Shaping a Minibinder Against IscA

A phenylalanine sits between leucines in a short loop of IscA, an Fe-S cluster assembly iron-binding protein from Negativicutes. This hydrophobic stretch and the charged side chains nearby form the target site for a 92-residue minibinder. All structures and binding outcomes described here are computed predictions, not measurements.

Target sequence: MNIIIEPDARNYIMKKNKDKAITVTIARRPGGCCGGGCELQLPSVRLGIDPEKVQIYPKAVVEGINVYYVGDVAQRFKTVSVKLEKLLFLKKLIAAGK

Starting binder sequence: EPHIEISPEQLRIFRKAIHVMRGIPPSNVSYEDAKNFLREILSMSDDEKYNFFHEFLYRAGIIDEDEPVEMNFPPEYMTVENLAIFFGHYLN

The two are predicted to dock like this:
């Protein structure tokens, strides 16, 4: 799995989290199938990590950022990009997968 | 006293936002209810706005309950149009 952290996102993580950590998980969203029951599985990111999950989740270090991820992320995505979304009054980390 | 005008598309969005925050079915949210919702938001302090929008993002499934986010509330951003853009982005 290749992890890319955009510069704005990296600066945000370094500034806002003393552990320099993010957590990547899989979000489930309703899919584009007619007839229901389909879910899209997309990468999701949050700032920091729950201390209990530090001992459970695999870790990668990318440009000084501690990236924790659920194991399924590496199986589902070859590349995960972490970006900083800026919408009006909000800044929030987002993830994209390929 | 501030004049609040809500377009039909904005009203649809604010009905959904009220549904997220209060559990009221969108069809039960009147135009006046939507105007009062906006008046409440616009009258909030910055700390109250932070708590309000954080709760919205959590209830909409965008963030975890304990996840900090950065929000700043300059007065020029606090408009009916921008609130509709913000809620509409996360409620689509």
């Amino acid at each position: 799995m290749n992890i890319i952290i955009e510069p704005d996102a990296r600066n945000y993580i370094m500034k806002k989290n003393k552990d320099k950590a993010i957590t990547v998980t899989i979000a489930r969203r309703p899919g584009g199938c007619c007839g229901g029951g389909c879910e899209l599985q997309l990468p999701s990111v949050r700032l920091g990590i729950d201390p209990e999950k530090v001992q459970i989740y695999p870790k990668a270090v990318v440009e000084g950022i501690n990236v924790y991820y659920v194991g399924d992320v590496a199986q589902r995505f070859k590349t995960v990009s972490v970006k900083l979304e800026k919408l009006l009054f909000l800044k929030k980390l987002i993830a994209a997968g390929k | 006293e501030p004049h609040i005008e809500i377009s039909p598309e904005q009203l649809r969005i604010f009905r959904k936002a009220i549904h997220v925050m209060r559990g009221i079915p969108p069809s039960n949210v009147s135009y006046e209810d939507a105007k009062n919702f906006l008046r409440e938001i616009l009258s909030m302090s910055d700390d109250e706005k932070y708590n309000f929008f954080h709760e919205f993002l959590y209830r909409a499934g965008i963030i975890d309950e304990d996840e900090p986010v950065e929000m700043n509330f300059p007065p020029e951003y606090m408009t009916v149009e921008n609130l509709a853009i913000f809620f509409g982005h996360y409620l689509n």

That phenylalanine is the target's Phe89, and the starting binder surrounds it with Phe53, Met71, Phe73, Tyr77, Met78 and Phe86. A long binder loop pairs its backbone with the target's and offers acidic side chains to target Lys16, Arg46 and Lys91, while the binder's fourth helix reaches target Glu85 and Leu87. Each step makes swaps in the working design, meaning the best binder so far.

The first step combines Phe73Trp and Tyr90Leu. All told, this variant is predicted to bind far more weakly. In the starting binder, Phe73 rests against target Phe89, while Tyr90 hydrogen-bonds to target Glu85 and touches target Leu87 and Leu90. The variant cannot be placed reliably, so its contacts are unknown. Crowding by tryptophan or loss of the tyrosine ring could be responsible. Neither swap is kept.

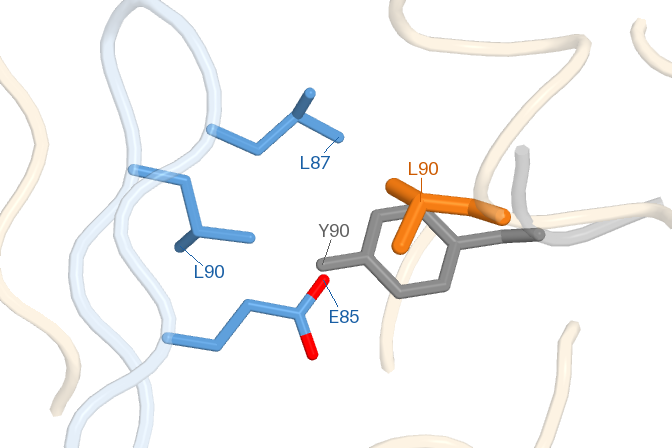
Tyr90Leu beside target Glu85, Leu87 and Leu90, with the old side chain gray, the new one orange and target residues blue. Here and below, any dashes link polar atoms that lie close in one sampled model; the text goes by what most predictions agree on, which may be fewer bonds.

The variant with Asp66Glu, His89Lys and Tyr90Met is expected to lose much of its affinity and is discarded. The original side chains supply a salt bridge to target Arg46 from position 66 and hydrogen bonds to target Glu85 from the other two. No trustworthy complex emerges. Binder Tyr90 is again replaced, which casts suspicion on that change without isolating it.

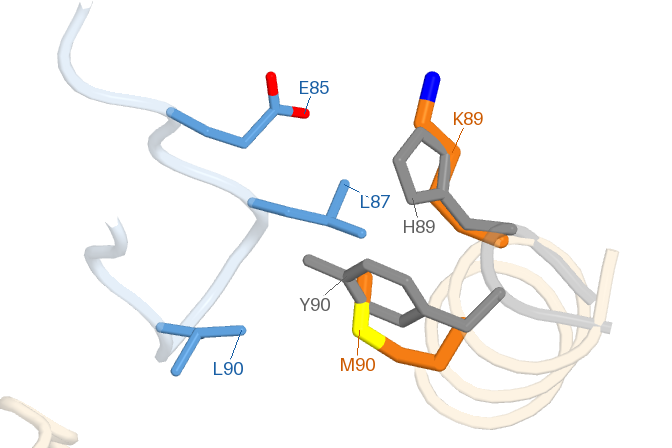
Tyr90Met and His89Lys beside target Glu85, Leu87 and Leu90.

For predicted binding, Ile63Leu with Asp66Gln is detrimental. Leucine touches target Lys92 as isoleucine does, but neutral glutamine gives up the salt bridge to target Arg46 and finds no lasting partner. The missing charge is the likelier cause, and the starting binder stays.

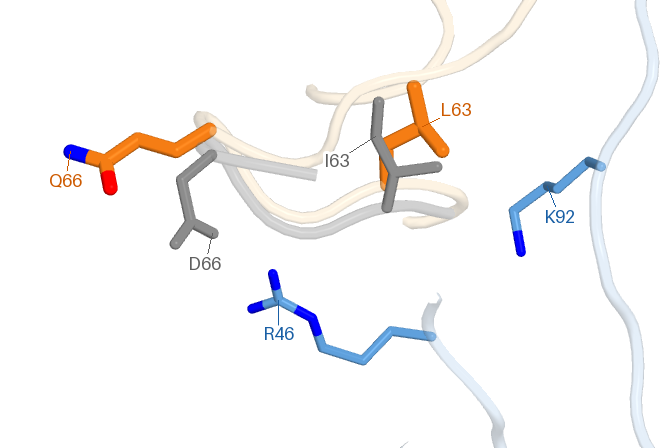
Ile63Leu and Asp66Gln with target Arg46 and Lys92.

With Ile62Trp and Glu70Asp, the binder is expected to bind more tightly. Loop position 62 exchanges packing against target Lys92 for a backbone hydrogen bond to it, and the broad indole lies against target Arg29. The shorter Asp70 loses the salt bridge to target Lys91, keeps the one to Lys16 and now hydrogen-bonds to target Tyr12. Either swap may supply the gain, and both enter the working design.

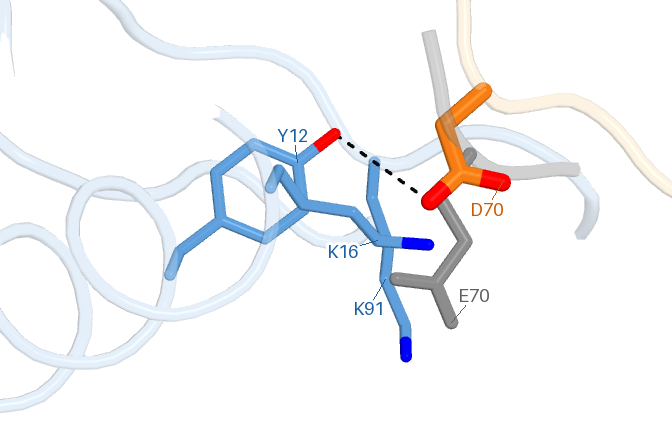
Glu70Asp with target Tyr12, Lys16 and Lys91.

The mutant carrying Asp64Glu and His89Arg looks like an improvement in the prediction. Binder Glu64 preserves the salt bridge to target Arg46, though it lies near the like charge of target Asp50. On the fourth helix, arginine turns histidine's hydrogen bond with target Glu85 into a salt bridge, a plausible source of the benefit. Binder Trp62 also reaches target Ile94. Both swaps are carried forward.

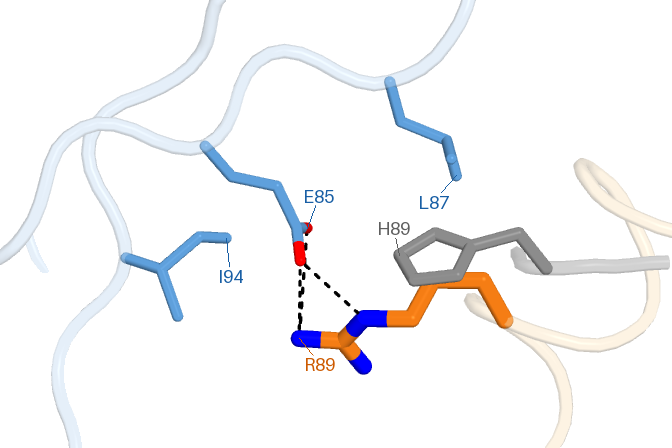
His89Arg with target Glu85, Leu87 and Ile94.

If we introduce Leu57Ala and Tyr77Pro, we see far looser predicted binding. Leu57, on the binder's third helix, normally meets target Leu90, and Tyr77 covers target Leu88 and Phe89. The variant has no dependable binding arrangement to inspect. Both swaps remove hydrophobic surface, and proline may also distort the loop, so there are several possible causes. The working design stands.

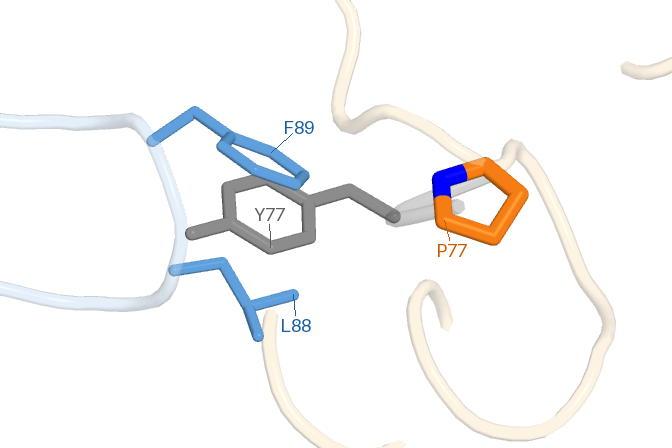
Tyr77Pro with target Leu88 and Phe89.

Next come Asn82Ile and Arg89His. All told, the modelled variant binds far more weakly and is dropped. Isoleucine retains asparagine's contact with target Leu88, but histidine reduces the salt bridge with target Glu85 to a hydrogen bond. Binder Trp62 also leaves target Ile94, and binder Glu67 loses a salt bridge to target Lys92. This supports a role for arginine's charge, although Asn82Ile may share the blame.

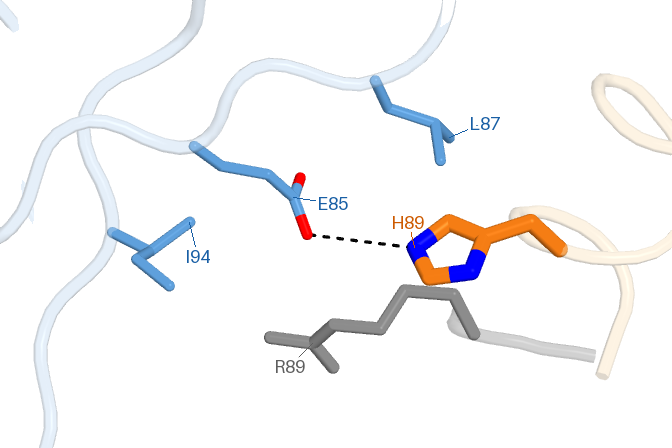
Arg89His with target Glu85, Leu87 and Ile94.

The Met71Gln and Asn72Gly variant is predicted to lose a great deal of affinity. Polar glutamine still touches target Leu90 but lacks methionine's contact with target Phe89. Glycine preserves the backbone hydrogen bond to that phenylalanine, yet may make the loop too flexible. Poorer packing and a looser backbone could both contribute, and neither swap is retained.

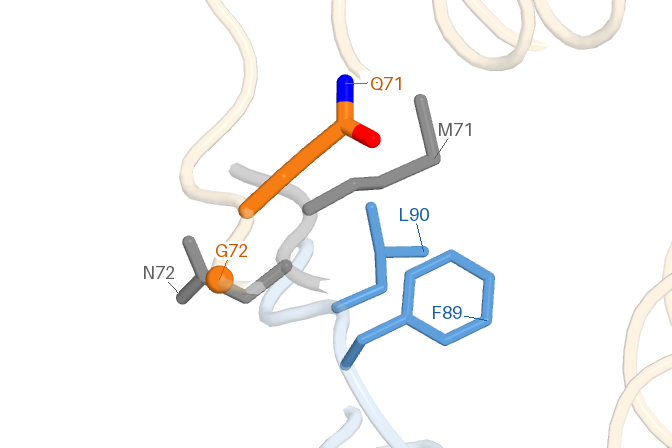
Met71Gln and Asn72Gly with target Phe89 and Leu90.

For computed binding, Glu67Asp with Phe86Leu is strongly detrimental. Aspartate stays against target Arg46 but seems too short to maintain the salt bridge to target Lys92. Leucine still meets target Phe89 and Leu90, though with a smaller side chain. Elsewhere, binder Glu64 loses its bridge to target Arg46 and binder Leu57 leaves target Leu90, suggesting a wider shift in fit. The pair is set aside.

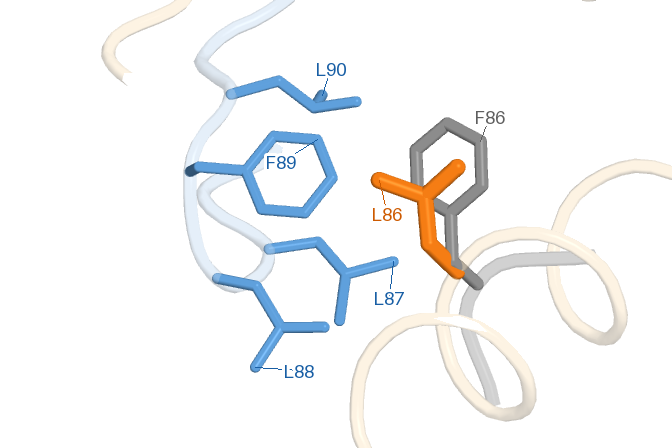
Phe86Leu with target Leu87, Leu88, Phe89 and Leu90.

With Asn72Ser and Leu83Met, the binder is expected to bind less tightly. Serine keeps the backbone hydrogen bond to target Phe89, while methionine loses leucine's glancing contact with that residue. Binder Met71 also parts from target Phe89, and binder Leu57 from target Leu90. These losses apparently outweigh new packing between binder Asn92 and target Pro30, and the working design is unchanged.

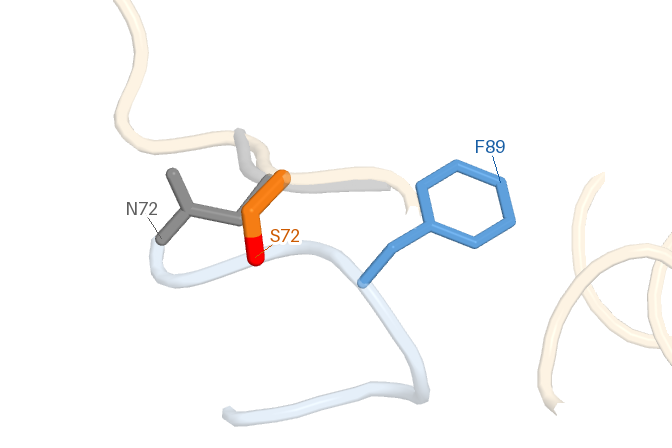
Asn72Ser with target Phe89.

The mutant with Asp70Glu and Asn92Gln looks like a wash in the prediction. Glutamate reproduces aspartate's interactions with target Tyr12, Lys16 and Lys91, so either acid seems to serve in this setting. At the binder's end, glutamine only brushes target Pro30, Gly31 and Gly32, as asparagine does. Neither swap is adopted.

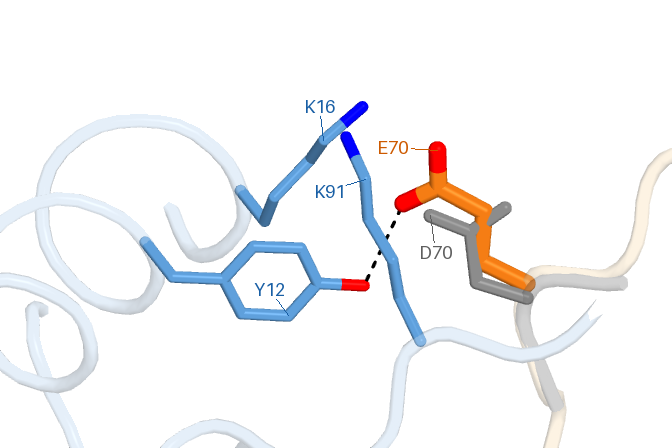
Asp70Glu with target Tyr12, Lys16 and Lys91.

If we introduce Asp70Tyr and Phe86Ile, modelled binding becomes much looser. Tyrosine keeps the backbone pairing with target Lys91 and lies against target Tyr12, but cannot form the salt bridge to target Lys16. Isoleucine adds target Leu87 and Leu88 to the neighbors of position 86, yet binder Leu57, Trp62 and Glu64 each lose an interaction. Lost charge or a poorly fitting branched side chain could explain the result. Both swaps are rejected.

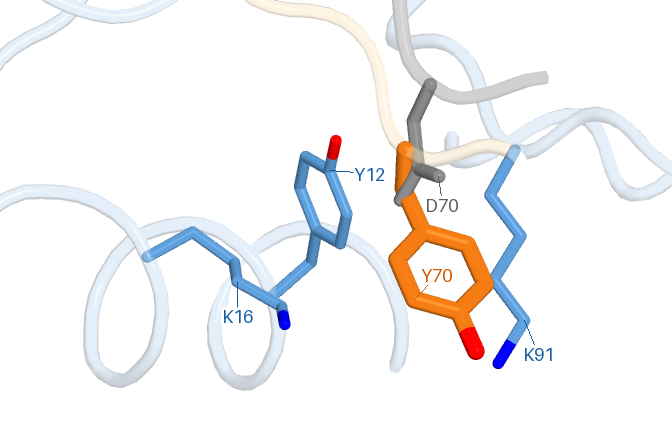
Asp70Tyr with target Tyr12, Lys16 and Lys91.

Leu57Met and Arg59Lys both alter the third helix. All told, the variant is predicted to bind about as well as the working design, which stays. Methionine takes over leucine's contact with target Leu90, as a similarly sized hydrophobic residue might. Arginine merely grazes target Pro30, so lysine's lack of a stable contact appears to cost little.

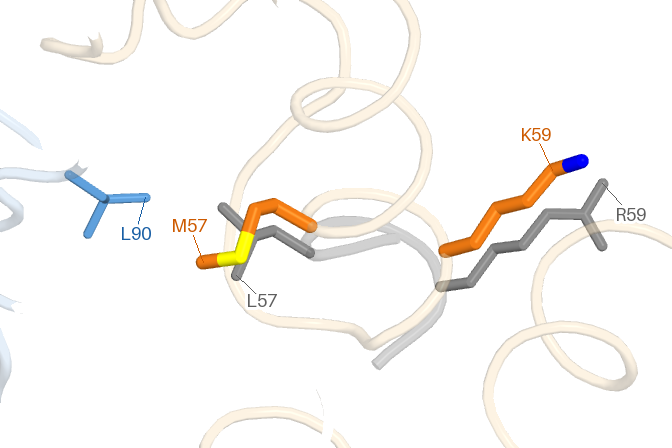
Leu57Met and Arg59Lys with target Leu90.

The variant with Pro8Lys, Met71Phe and Asn92Gln is expected to gain affinity. Phenylalanine meets target Phe89 and Leu90 as methionine does, but with a rigid aromatic face, and binder Leu83 now settles against target Phe89. Gln92 remains peripheral, skimming target Arg29, Pro30, Gly31 and Leu40, while position 8 has no persistent target contact before or after. Better packing around the new ring is a reasonable, unisolated explanation. All three swaps join the working design.

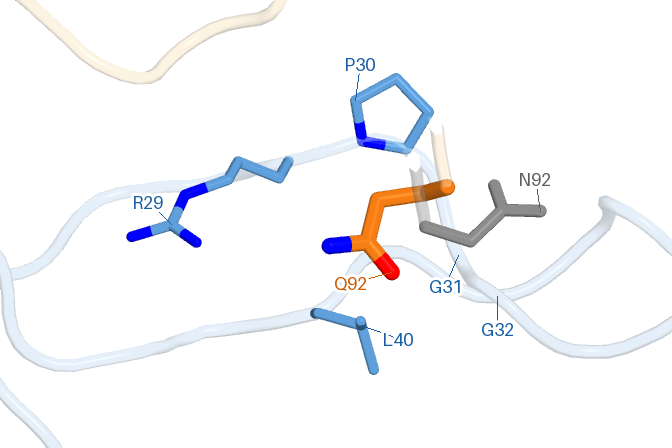
Asn92Gln with target Arg29, Pro30, Gly31, Gly32 and Leu40.

For predicted binding, the combination of Glu64Asp, Phe71Leu and Leu83Ile is detrimental. Aspartate keeps the salt bridge to target Arg46, and Leu71 still touches target Phe89 and Leu90, but binder Ile83 falls out of contact with target Phe89. Thinner packing around that ring is the probable cost. None of these swaps is kept.

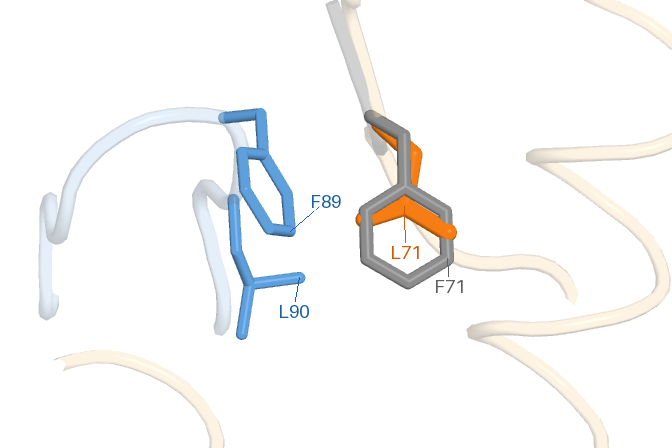
Phe71Leu with target Phe89 and Leu90.

With Ile63Thr and Tyr90Phe, the binder is expected to bind about as tightly as before. Threonine maintains the contact with target Lys92. Phenylalanine stays against target Leu90 while losing the hydrogen bond to target Glu85 and the contact with target Leu87. The tyrosine hydroxyl thus seems dispensable here, and the earlier leucine and methionine variants hint that the ring matters more. The working design remains as it is.

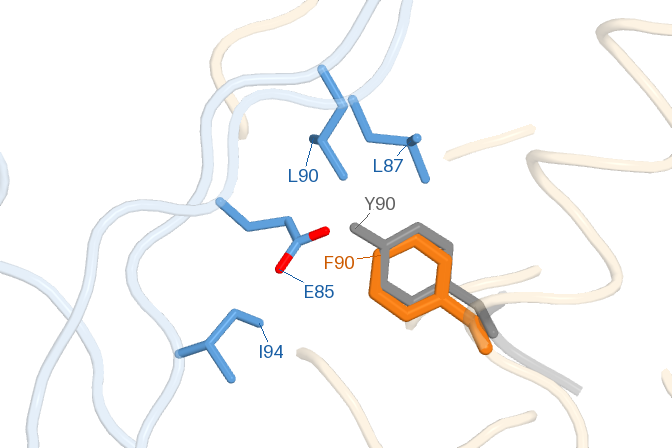
Tyr90Phe with target Glu85, Leu87, Leu90 and Ile94.

The Leu83Trp and Arg89Tyr mutant looks like a large setback in the prediction and is discarded. Tryptophan still touches target Phe89, though its bulk may strain the fit. Tyrosine offers target Glu85 a hydrogen bond in place of a salt bridge. As in the Arg89His variant, binder Trp62, Glu67 and Asp70 also lose interactions, again suggesting that arginine helps seat the whole interface.

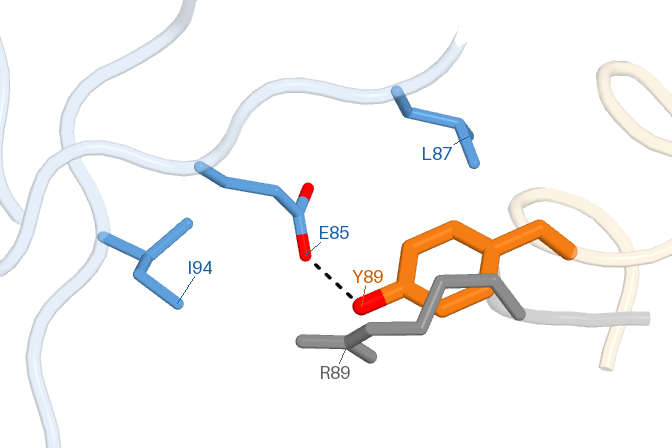
Arg89Tyr with target Glu85, Leu87 and Ile94.

If we introduce Pro2Leu, Trp62Ile and Asp70Glu, we see far looser computed binding. Isoleucine touches only target Lys92, giving up the backbone hydrogen bond there and tryptophan's packing against target Arg29 and Ile94. Glutamate trades the hydrogen bond to target Tyr12 for a salt bridge to target Lys91. Since position 2 does not engage the target and Asp70Glu appears tolerated in an earlier step, losing tryptophan is the likeliest cause. The swaps are dropped.

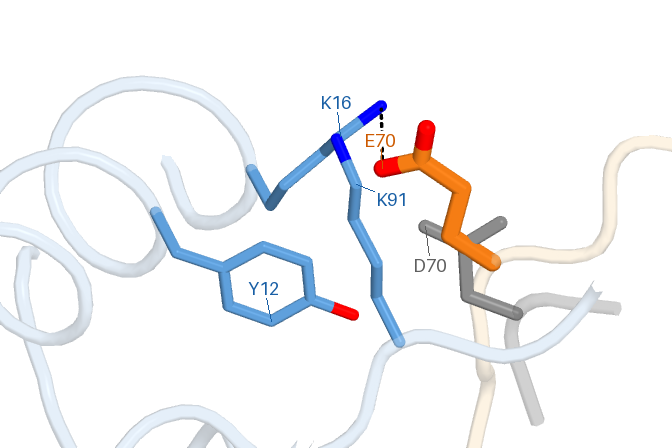
Asp70Glu beside target Tyr12, Lys16 and Lys91.

Another step combines Trp62Glu, Phe71Met and Tyr90Phe. All told, this variant is predicted to bind far more weakly and is not adopted. Glutamate forms a salt bridge with target Arg29 but abandons target Ile94. Met71 keeps its hydrophobic partners, although binder Leu83 leaves target Phe89, and binder Phe90 cannot hydrogen-bond to target Glu85. A new charge pair apparently cannot make up for the lost aromatic packing.

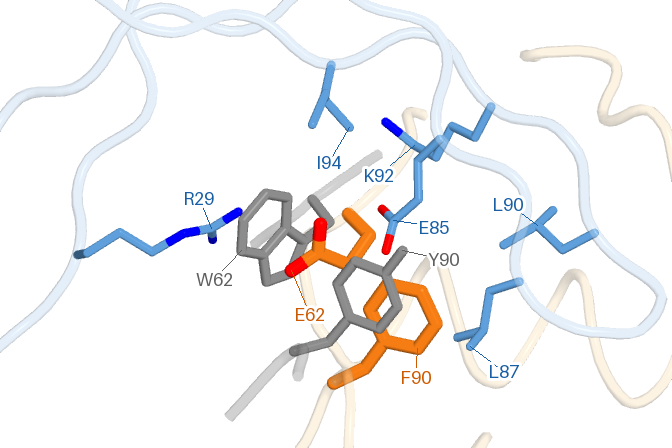
Tyr90Phe and Trp62Glu with target Arg29, Glu85, Leu87, Leu90, Lys92 and Ile94.

The best design overall is the working design from the fourteenth step. It carries Pro8Lys, Ile62Trp, Asp64Glu, Glu70Asp, Met71Phe, His89Arg and Asn92Gln, and it is predicted to bind far better than the starting binder, through a confidently modelled interface.

Final binder sequence: EPHIEISKEQLRIFRKAIHVMRGIPPSNVSYEDAKNFLREILSMSDDEKYNFFHEFLYRAGWIEEDEPVDFNFPPEYMTVENLAIFFGRYLQ

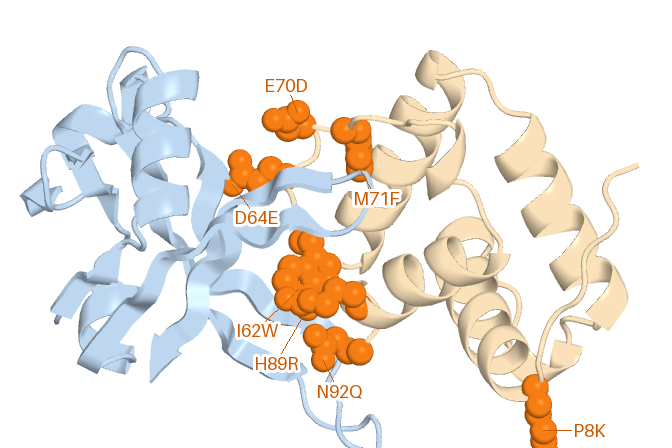
The final complex, with the target pale blue, the binder pale orange and side chains that differ from the start as orange spheres.

Because the swaps come in groups, preferences at single positions remain inferences. The predictions favor a hydrophobic, largely aromatic enclosure for the target's Leu87 to Leu90 stretch, built from binder Phe53, Phe71, Phe73, Tyr77, Leu83 and Phe86, with leucine or methionine at 57 and an aromatic ring at 90. Around it, they favor tryptophan at binder position 62 against target Arg29 and Ile94, and arginine at binder position 89 opposite target Glu85. They also favor acids at binder positions 64, 66, 67 and 70, facing target Arg46, Lys92 and Lys16, in a loop whose backbone pairs with the target at binder positions 70 and 72.

The predictions disfavor designs that neutralize the acid at binder position 66 or 70, replace Trp62 or Arg89, put proline or glycine at the loop's contact positions 77 or 72, or line the enclosure with smaller or more polar side chains. Above all, they favor keeping the target's Phe89 closely wrapped while the salt bridges around it stay intact.